Engineer: What are we designing against, and how does the starting binder sit on it?

Analyst: The target is an aldehyde-activating protein from Alphaproteobacteria, possibly one domain of it. The binder is a 63-residue minibinder.

Target sequence: MTGGCACGSARWRVKAGTAMAALVACQCRQCNQMSSHLLAATSVAETGLTWTREETLTWFESSDFAERGFCRACGCNISWRLSDPDARETVALMAGSFDDQSGLRLERHIFVDYKPGYYAITDGLPQFPDSD

Starting binder sequence: KPIPPDEAMELMFLDAAIAALEEELEKVEKSSKKKGKKEDKLKKKLKKLLRIRKYIKRKLKKQ

Structure prediction before any mutation:
């Protein structure tokens, strides 16, 4: 699997056979602000992930234990990771960063209590008021 | 109402990290050759992540 930002300056590769979590949609207010809708992401085992281009890859400290990866040239959100490199077992990848999205399947919605009112969830997938 | 802290998004990703550690620890526990330092390191990492998750869940006020 491969992916990256819209401008191509931040790129990743995930080795075939790497463990990958289900795709989850977060409906919280911050995800809405950050992605201008919901945030859909998966996680992969860090050992299977390689950054093939890092020229514009930039890490924002989103909390005292985590950081978000984005492209400083085009602004695309790409990734999330723990700040402590020794604690990283997985790294999150935003669904929008995948070159080929045809194999991605949304499994559930979380933090639905915080969802904005301008749309409804009608896909029939499980909805959780907060985390499950 | 105030915007919830970043913890909501962080909890989604943290749960995936915890699941990965639990899986790795299970593999190590099945192998007697790997008991000792590796098992202890994984247990320490898992304990740290579980403490962070508990802290986040309390802040999210699940009542």
């Amino acid at each position: 699997m491969t992916g990256g930002c819209a401008c191509g300056s931040a790129r990743w590769r995930v080795k075939a056979g790497t463990a990958m979590a289900a795709l989850v949609a977060c409906q919280c207010r911050q995800c809405n602000q950050m992605s201008s809708h919901l945030l859909a992401a998966t996680s992969v085992a860090e050992t299977g992930l390689t950054w093939t281009r890092e020229e514009t890859l930039t890490w924002f400290e989103s909390s005292d234990f985590a950081e978000r990866g984005f492209c400083r040239a085009c602004g695309c959100n790409i990734s999330w990771r723990l700040s402590d490199p020794d604690a990283r077992e997985t790294v999150a990848l935003m669904a929008g960063s995948f070159d080929d999205q045809s194999g991605l399947r949304l499994e559930r919605h979380i933090f639905v209590d915080y969802k904005p009112g301008y749309y409804a969830i009608t896909d029939g997938l499980p909805q959780f008021p907060d985390s499950d | 109402k105030p915007i919830p802290p970043d913890e909501a998004m962080e909890l989604m990703f943290l749960d995936a990290a915890i699941a990965a550690l639990e899986e790795e620890l299970e593999k190590v526990e099945k192998s007697s050759k790997k008991k000792g330092k590796k098992e202890d390191k994984l247990k320490k990492k898992l304990k740290k992540l579980l403490r962070i998750r508990k802290y986040i869940k309390r802040k999210l006020k699940k009542q």

Structures and outcomes here are all computed, not measured, and whether any of these designs really binds is unknown. In the starting model, a loop leads into helix 1, where the binder's Met9, Met12 and Phe13 enter a largely nonpolar area that includes the target's Cys31, Leu39, Ala41, Trp80 and Met94. The binder's Glu10 hydrogen-bonds to the target's Ser62, Ser63 and Trp80. On helix 2, the binder's Lys45 and Lys48 form salt bridges with the target's Glu89 and Asp84.

Engineer: The first variant changes proline 5 to glycine in the leading loop and lysine 62 to arginine near the end of helix 2. What happens?

Analyst: Predicted affinity is essentially unchanged, so the start remains the current lead. Residue 5 only grazes the target's Gln30 before and after, and residue 62 has no steady contact either way. The binder's Leu60 loses its packing on the target's Phe111, at no visible cost.

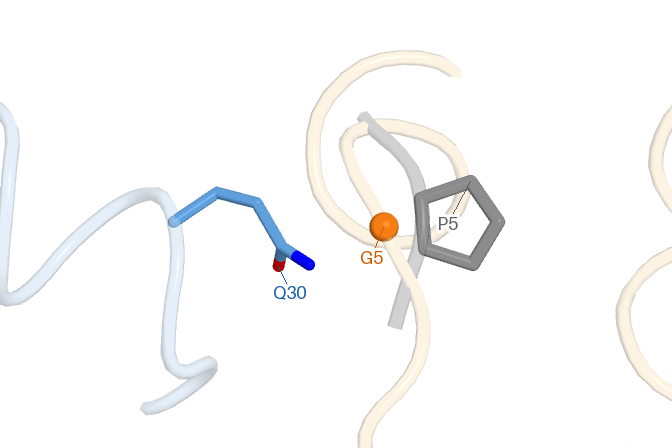
Proline 5 to glycine beside the target's Gln30, with the old side chain gray, the new one orange and the target blue. Dashes in these pictures mark polar contacts in a single prediction; the discussion ignores those that don't recur across predictions.

Engineer: Now proline 5 to glycine again, with aspartate 6 to serine at the start of helix 1?

Analyst: Predicted affinity increases, and both edits enter the current lead. Asp6 lightly touches the target's Gln30, Ser62 and Arg68; Ser6 keeps only the first two. Phe13 of the binder also gains packing on the target's Leu39. These small shifts do not clearly explain the gain, and the variant does not separate the two edits.

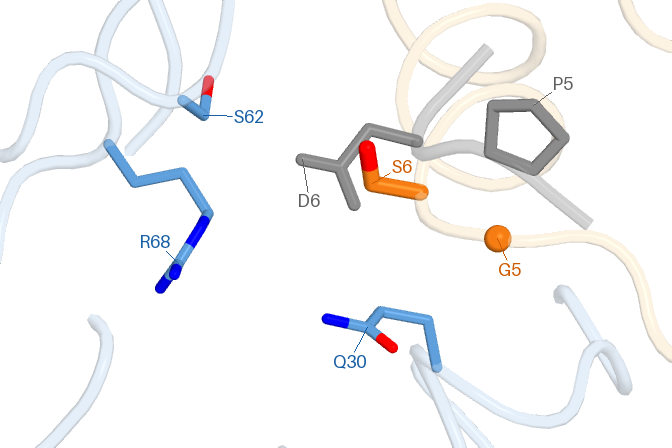
Proline 5 to glycine and aspartate 6 to serine, near the target's Gln30, Ser62 and Arg68.

Engineer: What about methionine 9 to arginine, phenylalanine 13 to arginine and leucine 60 to valine?

Analyst: Predicted affinity decreases sharply, so the lead stands. Met9 packs on the target's Cys31, Met34 and Arg68, and Phe13 on its Leu39, Ala41, Trp80, Ala92 and Met94. The variant has no reliable placement, so its new contacts can't be read. A likely reason is that two positive charges suit this mostly nonpolar area poorly, though the valine came along too.

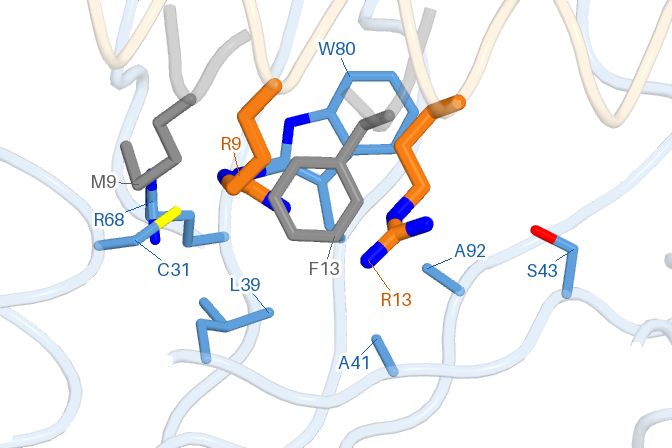
Methionine 9 and phenylalanine 13 to arginine, with the target's Cys31, Leu39, Ala41, Ser43, Arg68, Trp80 and Ala92.

Engineer: A gentler edit, then: phenylalanine 13 to tyrosine, which stays aromatic, plus lysine 45 to arginine on helix 2?

Analyst: Predicted affinity again decreases by a large margin, and neither edit is kept. Phe13 fills the nonpolar pocket just described, while Lys45 packs on the target's Ala87 and pairs with its Glu89. The model gives no dependable view of the replacements. Tyrosine's added hydroxyl may be unwelcome among nonpolar neighbors, but the pair isn't separated.

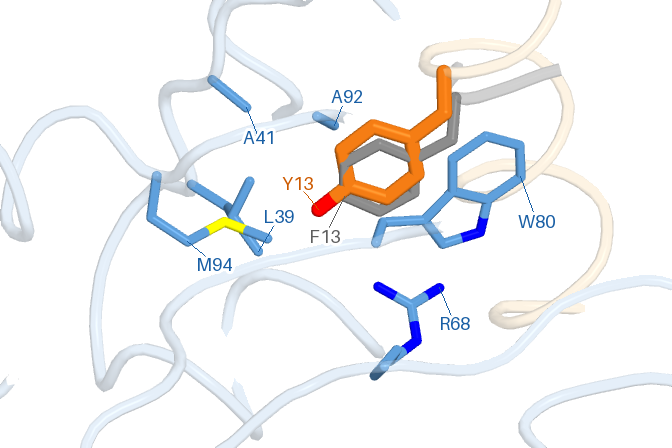
Phenylalanine 13 to tyrosine, with the target's Leu39, Ala41, Arg68, Trp80, Ala92 and Met94.

Engineer: Next, three edits: leucine 11 to alanine and leucine 14 to arginine on helix 1, and lysine 48 to histidine on helix 2?

Analyst: A large drop in predicted affinity, so the lead is unchanged. Leu11 packs on the target's Ser131, Leu14 brushes its Trp80 and Leu82, and Lys48 forms a salt bridge with its Asp84. The new pose is too uncertain to show what replaces them. Losing nonpolar surface and a dependable positive charge together may contribute.

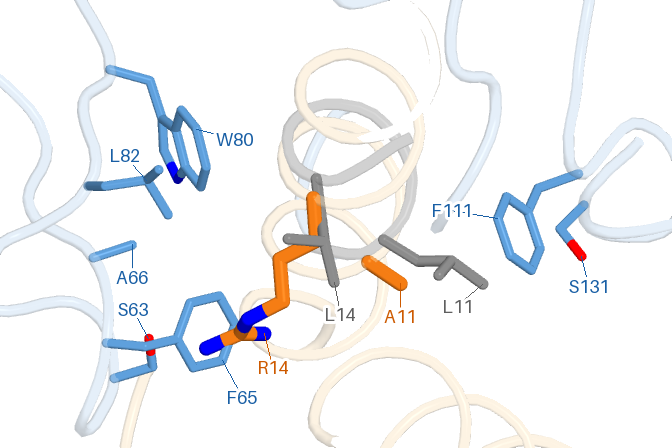
Leucine 11 to alanine and leucine 14 to arginine, the variant laid onto the earlier design's pose, with the target's Ser63, Phe65, Ala66, Trp80, Leu82, Phe111 and Ser131.

Engineer: Does phenylalanine 13 to glutamine, with leucine 42 to isoleucine on helix 2, do any better?

Analyst: No, predicted affinity decreases greatly and the lead holds. Phe13 has its five nonpolar partners on the target, and Leu42 packs on the target's Glu89. No trustworthy contacts can be assigned to the variant. Glutamine is polar, a probable mismatch for Phe13's surroundings, while the isoleucine's share is unknown.

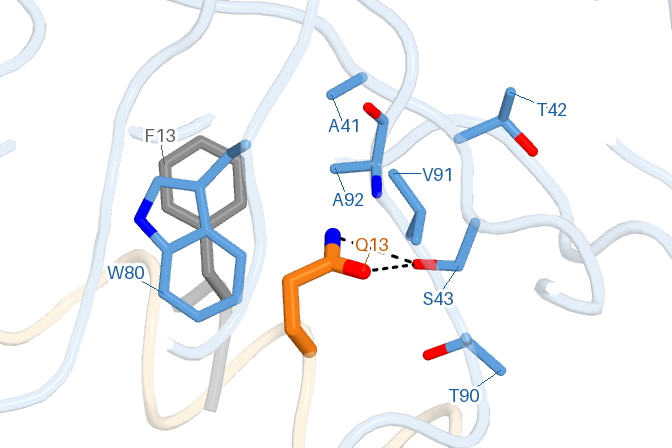
Phenylalanine 13 to glutamine, with the target's Ala41, Thr42, Ser43, Trp80, Thr90, Val91 and Ala92.

Engineer: Alanine 16 to serine on helix 1, and leucine 60 to alanine on helix 2?

Analyst: Predicted affinity decreases, so both edits are dropped. Ser16 turns a light touch on the target's Ser43 into a hydrogen bond, and the binder's Lys48 gains packing on the target's Ala87. Ala60, however, loses Leu60's packing on the target's Phe111. The smaller side chain may cost more than the hydrogen bond returns, though that is only an inference.

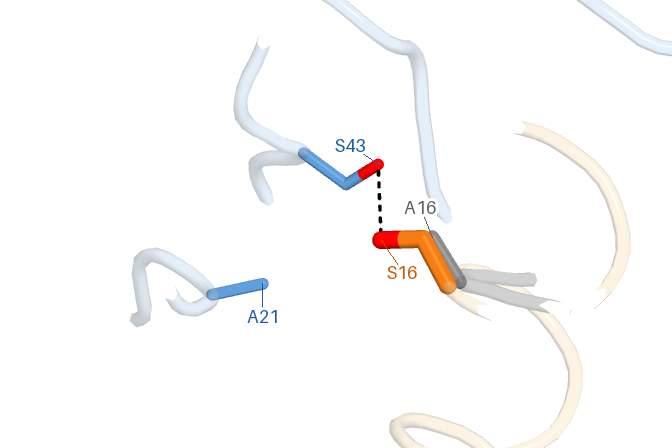
Alanine 16 to serine, near the target's Ala21 and Ser43.

Engineer: Glutamate 10 to aspartate, one carbon shorter, with phenylalanine 13 to serine?

Analyst: Predicted affinity decreases, and the lead stays put. Asp10 keeps the hydrogen bond to the target's Ser63 but loses those to Ser62 and Trp80. Ser13 packs only on Trp80, giving up Leu39, Ala41, Ala92 and Met94. Serine is small and polar, so it probably fills this nonpolar site poorly; the aspartate's effect can't be read here.

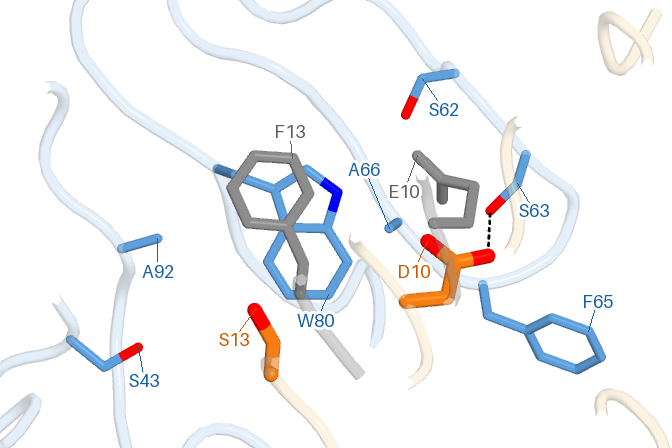
Glutamate 10 to aspartate and phenylalanine 13 to serine, with the target's Ser43, Ser62, Ser63, Phe65, Ala66, Trp80 and Ala92.

Engineer: Then glutamate 10 to aspartate with Phe13 left alone, plus lysine 45 and lysine 57 to arginine on helix 2?

Analyst: Predicted affinity increases, and all three edits join the current lead. Asp10 hydrogen-bonds to the target's Ser63 and Trp80. Arg45 keeps the salt bridge with Glu89 and adds a hydrogen bond to the backbone of Asp86. Arg57 gives up Lys57's hydrogen bond to Ser131. Arginine's ability to make several hydrogen bonds may help at 45, but the three edits share the credit.

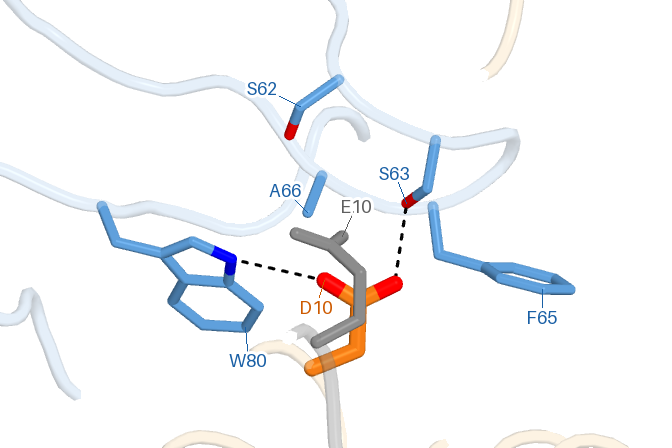
Glutamate 10 to aspartate, with the target's Ser62, Ser63, Phe65, Ala66 and Trp80.

Engineer: From that lead, serine 6 to glycine and alanine 20 to serine, both on helix 1?

Analyst: Predicted affinity falls steeply, so Ser6 and Ala20 stay. Gly6 still brushes the target's Gln30 but no longer its Ser62 or Ser63; Ser20 lightly touches Glu89 and Thr90. Elsewhere the binder's Met9, Leu11 and Met12 lose packing on the target's Met34, Phe111 and Ala41. Glycine's flexibility may loosen the start of the helix, though the contacts can't confirm it.

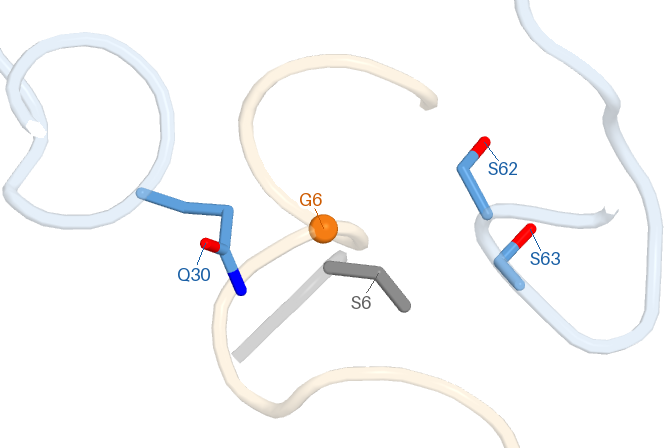
Serine 6 to glycine, near the target's Gln30, Ser62 and Ser63.

Engineer: Alanine 17 to lysine and leucine 21 to glutamine, farther along helix 1, with leucine 60 to isoleucine?

Analyst: Predicted affinity decreases strongly, and the lead is retained. Ala17 only grazes the target's Thr90, Leu21 packs on its Glu89 and Leu60 on its Phe111. The variant's placement is too doubtful to read new contacts, so they don't explain the fall or single out an edit.

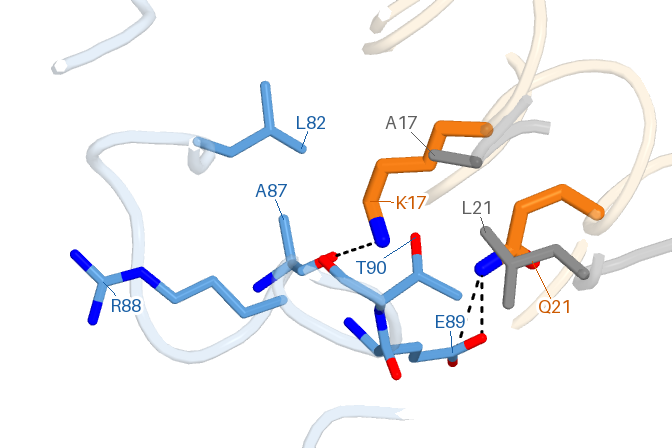
Alanine 17 to lysine and leucine 21 to glutamine, with the target's Leu82, Ala87, Arg88, Glu89 and Thr90.

Engineer: The same stretch with different chemistry: alanine 17 to asparagine and leucine 21 to threonine?

Analyst: Predicted affinity increases, and both edits enter the current lead. Asn17 packs on the target's Leu82 and Thr90, and its side chain hydrogen-bonds to Thr90 and to the backbone of Glu89 and Thr90. Thr21 only grazes Glu89. The binder loses some packing from Leu11, Met12 and Leu49, and its Glu24 now lies near the like-charged Glu89. Asparagine's polar amide plausibly offsets those losses, but the edits were made together.

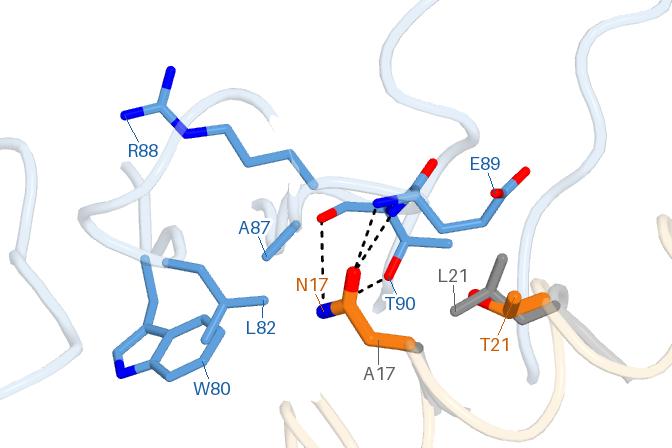
Alanine 17 to asparagine and leucine 21 to threonine, with the target's Trp80, Leu82, Ala87, Arg88, Glu89 and Thr90.

Engineer: Phenylalanine 13 to alanine, with leucine 49 to phenylalanine on helix 2?

Analyst: A large decrease in predicted affinity, so the lead is kept. Ala13 retains only Trp80 of the target's Ala41, Trp80, Ala92 and Met94. Phe49 packs more firmly on Leu82 and Ala87, yet the binder's Ile3, Met9 and Met12 each lose a contact. Alanine is probably too small to replace Phe13, and the gain at 49 doesn't compensate.

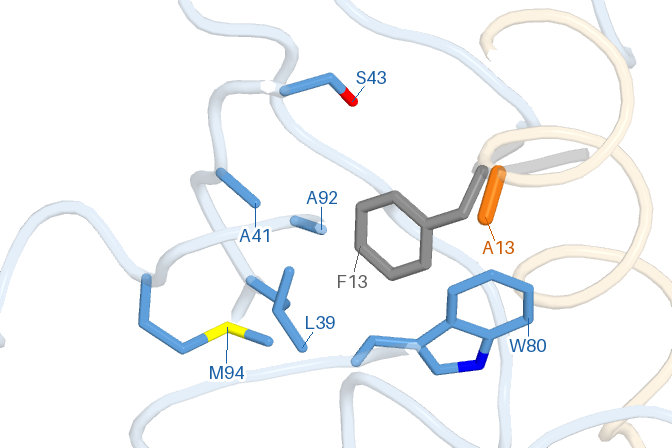
Phenylalanine 13 to alanine, with the target's Leu39, Ala41, Ser43, Trp80, Ala92 and Met94.

Engineer: Methionine 9 to isoleucine, still nonpolar, and lysine 48 to arginine, still positive?

Analyst: Predicted affinity decreases, and neither edit carries over. Met9 packs on the target's Gln30, Cys31, Met34, Arg68 and Trp80; Ile9 packs only on Cys26 and Cys31. Arg48 keeps the salt bridge with Asp84 and adds packing there. The shorter isoleucine likely covers less of the site, which fits the loss.

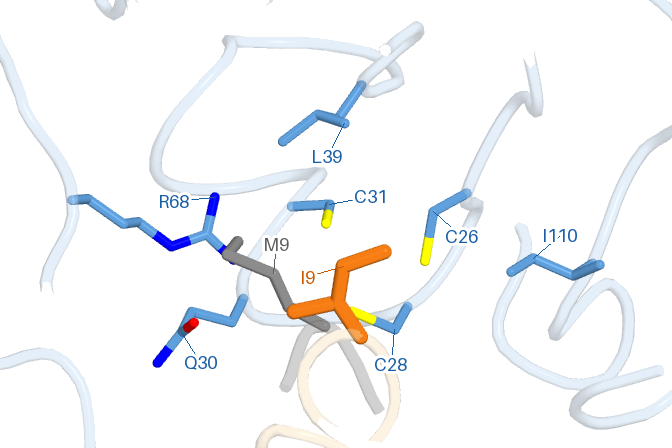
Methionine 9 to isoleucine, with the target's Cys26, Cys28, Gln30, Cys31, Leu39, Arg68 and Ile110.

Engineer: Alanine 20 to lysine on helix 1, and leucine 49 to tryptophan on helix 2?

Analyst: Predicted affinity drops heavily, leaving the lead in place. Locally, contacts grow: Lys20 packs on the target's Glu89 and Thr90, and Trp49 on its Leu82 and Ala87. Elsewhere, Met9 loses Trp80 and Lys48 loses its salt bridge with Asp84. The bulkier side chains may disturb the fit, but which one matters is unresolved.

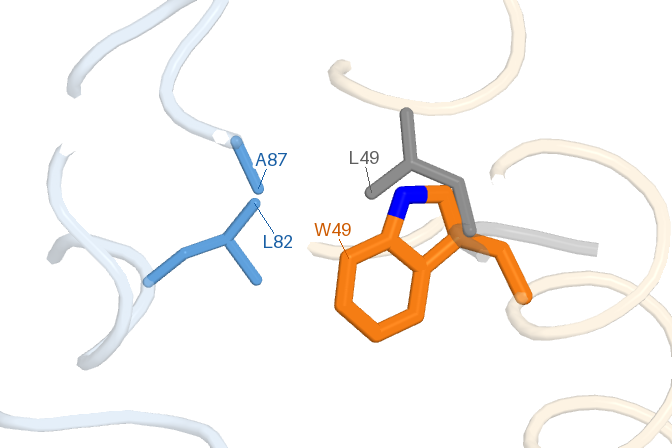
Leucine 49 to tryptophan, near the target's Leu82 and Ala87.

Engineer: Alanine 8 to glycine on helix 1, with tyrosine 55 to glutamine on helix 2?

Analyst: Predicted affinity decreases, so the lead remains. Ala8 packs on the target's Cys28 and Phe111, while Gly8 merely skims that area. Gln55 loses Tyr55's packing on Phe65. The loop shifts too: Ile3 loses Phe60 and a backbone hydrogen bond with Ser62, while Gly5 gains one with Arg29. Less nonpolar surface at both edited positions could account for the drop.

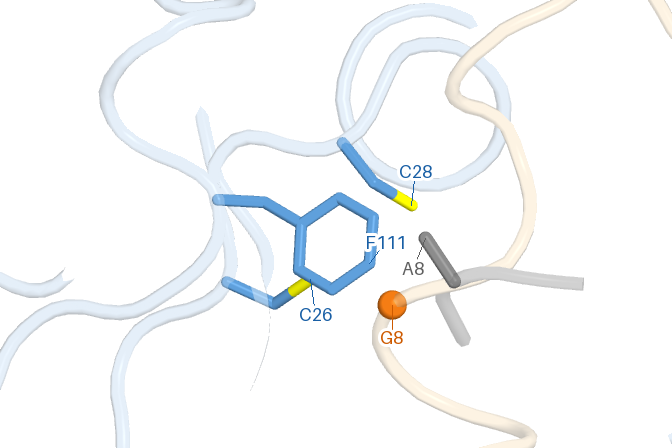
Alanine 8 to glycine, near the target's Cys26, Cys28 and Phe111.

Engineer: Methionine 12 to leucine and phenylalanine 13 to valine, a nonpolar swap at both?

Analyst: Predicted affinity decreases by a wide margin, and both edits are left out. Leu12 keeps the target's Ile110 and trades Cys26 for Val24. Val13 keeps Trp80 but swaps Ala41, Ala92 and Met94 for Arg81 and Leu82. The binder's Asp10 also loses its contacts with Trp80. Valine is nonpolar but smaller than phenylalanine and not aromatic, so size may matter here as well as polarity.

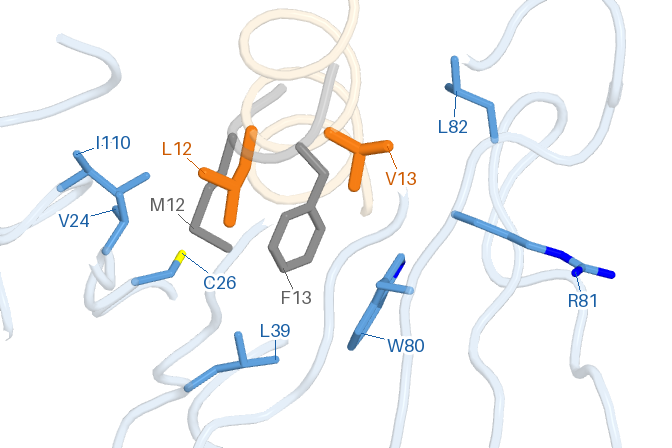
Methionine 12 to leucine and phenylalanine 13 to valine, with the target's Val24, Cys26, Leu39, Trp80, Arg81, Leu82 and Ile110.

Engineer: Alanine 8 to glycine once more, now with lysine 48 to arginine?

Analyst: Predicted affinity decreases, and the lead is unchanged. Gly8 again reduces packing on the target's Cys28 and Phe111 to light touches, and Phe13 loses Met94. Arg48 preserves the salt bridge with Asp84. The missing methyl group at position 8 is a plausible cause, though the arginine isn't excluded.

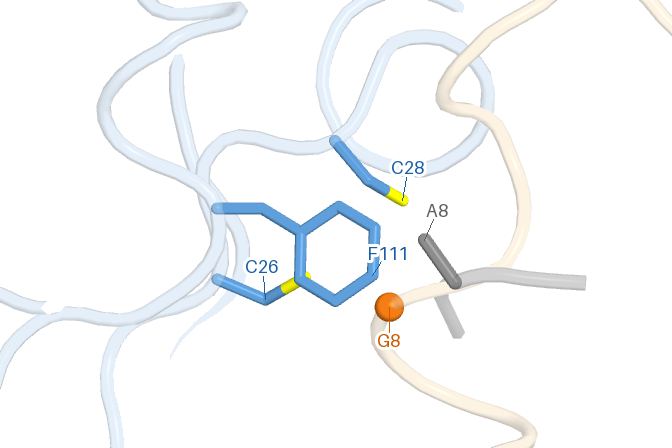
Alanine 8 to glycine, near the target's Cys26, Cys28 and Phe111.

Engineer: Three edits on helix 2: leucine 42 to tyrosine, arginine 45 to threonine and leucine 49 to glutamate?

Analyst: Predicted affinity decreases severely, so none is adopted. Arg45 holds the target's Glu89 by a salt bridge and hydrogen-bonds to the backbone of Asp86; Leu42 and Leu49 touch the surface lightly. The variant can't be placed with confidence. Removing a positive charge and adding a negative one beside an acidic stretch of the target is a likely problem, shared among three edits.

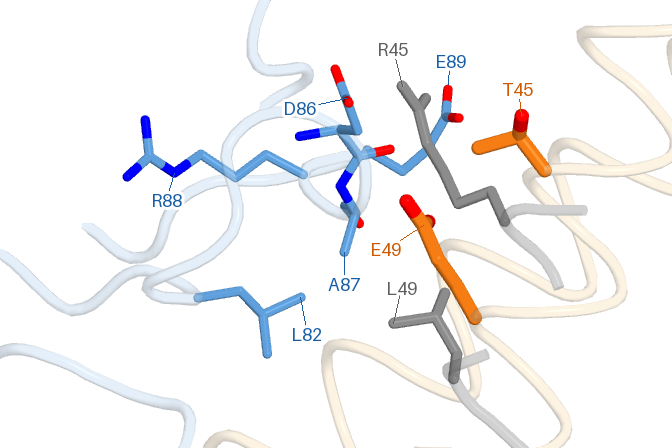
Arginine 45 to threonine and leucine 49 to glutamate, the variant laid onto the earlier design's pose, with the target's Leu82, Asp86, Ala87, Arg88 and Glu89.

Engineer: So which design finishes best?

Analyst: The one that gained asparagine 17 and threonine 21, on top of glycine 5, serine 6, aspartate 10, arginine 45 and arginine 57. Its predicted affinity is far higher than the start's, and its modelled interface is confident.

Final binder sequence: KPIPGSEAMDLMFLDANIAATEEELEKVEKSSKKKGKKEDKLKKRLKKLLRIRKYIRRKLKKQ

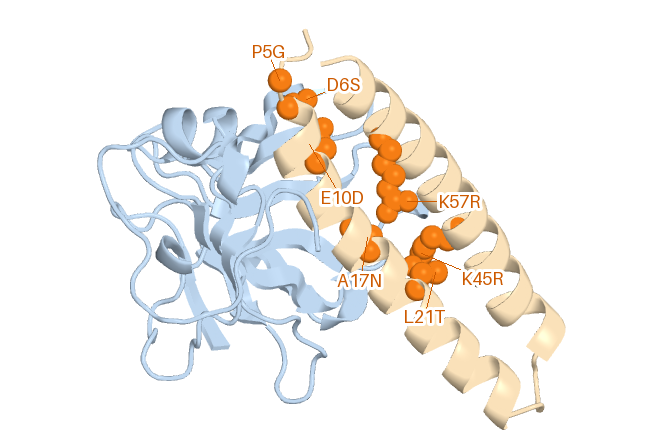
The whole final complex, target pale blue and binder pale orange, with side chains that differ from the start as orange spheres.

Engineer: What does this target want from a binder?

Analyst: The predictions favor a nonpolar face on helix 1. Phenylalanine at 13 is the clearest preference: arginine, tyrosine, glutamine, serine, alanine and valine all accompany decreases, though always with another edit. Methionine at 9 looks better than arginine or isoleucine, and alanine at 8 better than glycine, with the same caveat. Keeping methionine at 12 is also favored, on thinner evidence.

Around that face, the predictions favor small polar groups: aspartate at 10 for the target's Ser63 and Trp80, and asparagine at 17 for Glu89 and Thr90. On helix 2, they favor a positive charge at 45 and 48, facing Glu89 and Asp84. Arginine at 45 belongs to an improved group, while arginine at 48 keeps its salt bridge without any overall gain.

What to avoid is charge or polarity in the Phe13 pocket, lost nonpolar surface at 8 and 9, and negative charge beside the target's acidic stretch. Bulk at 49 deserves caution, since phenylalanine and tryptophan add contacts there yet accompany large decreases. More contact at one position is no guarantee of a better predicted interface overall.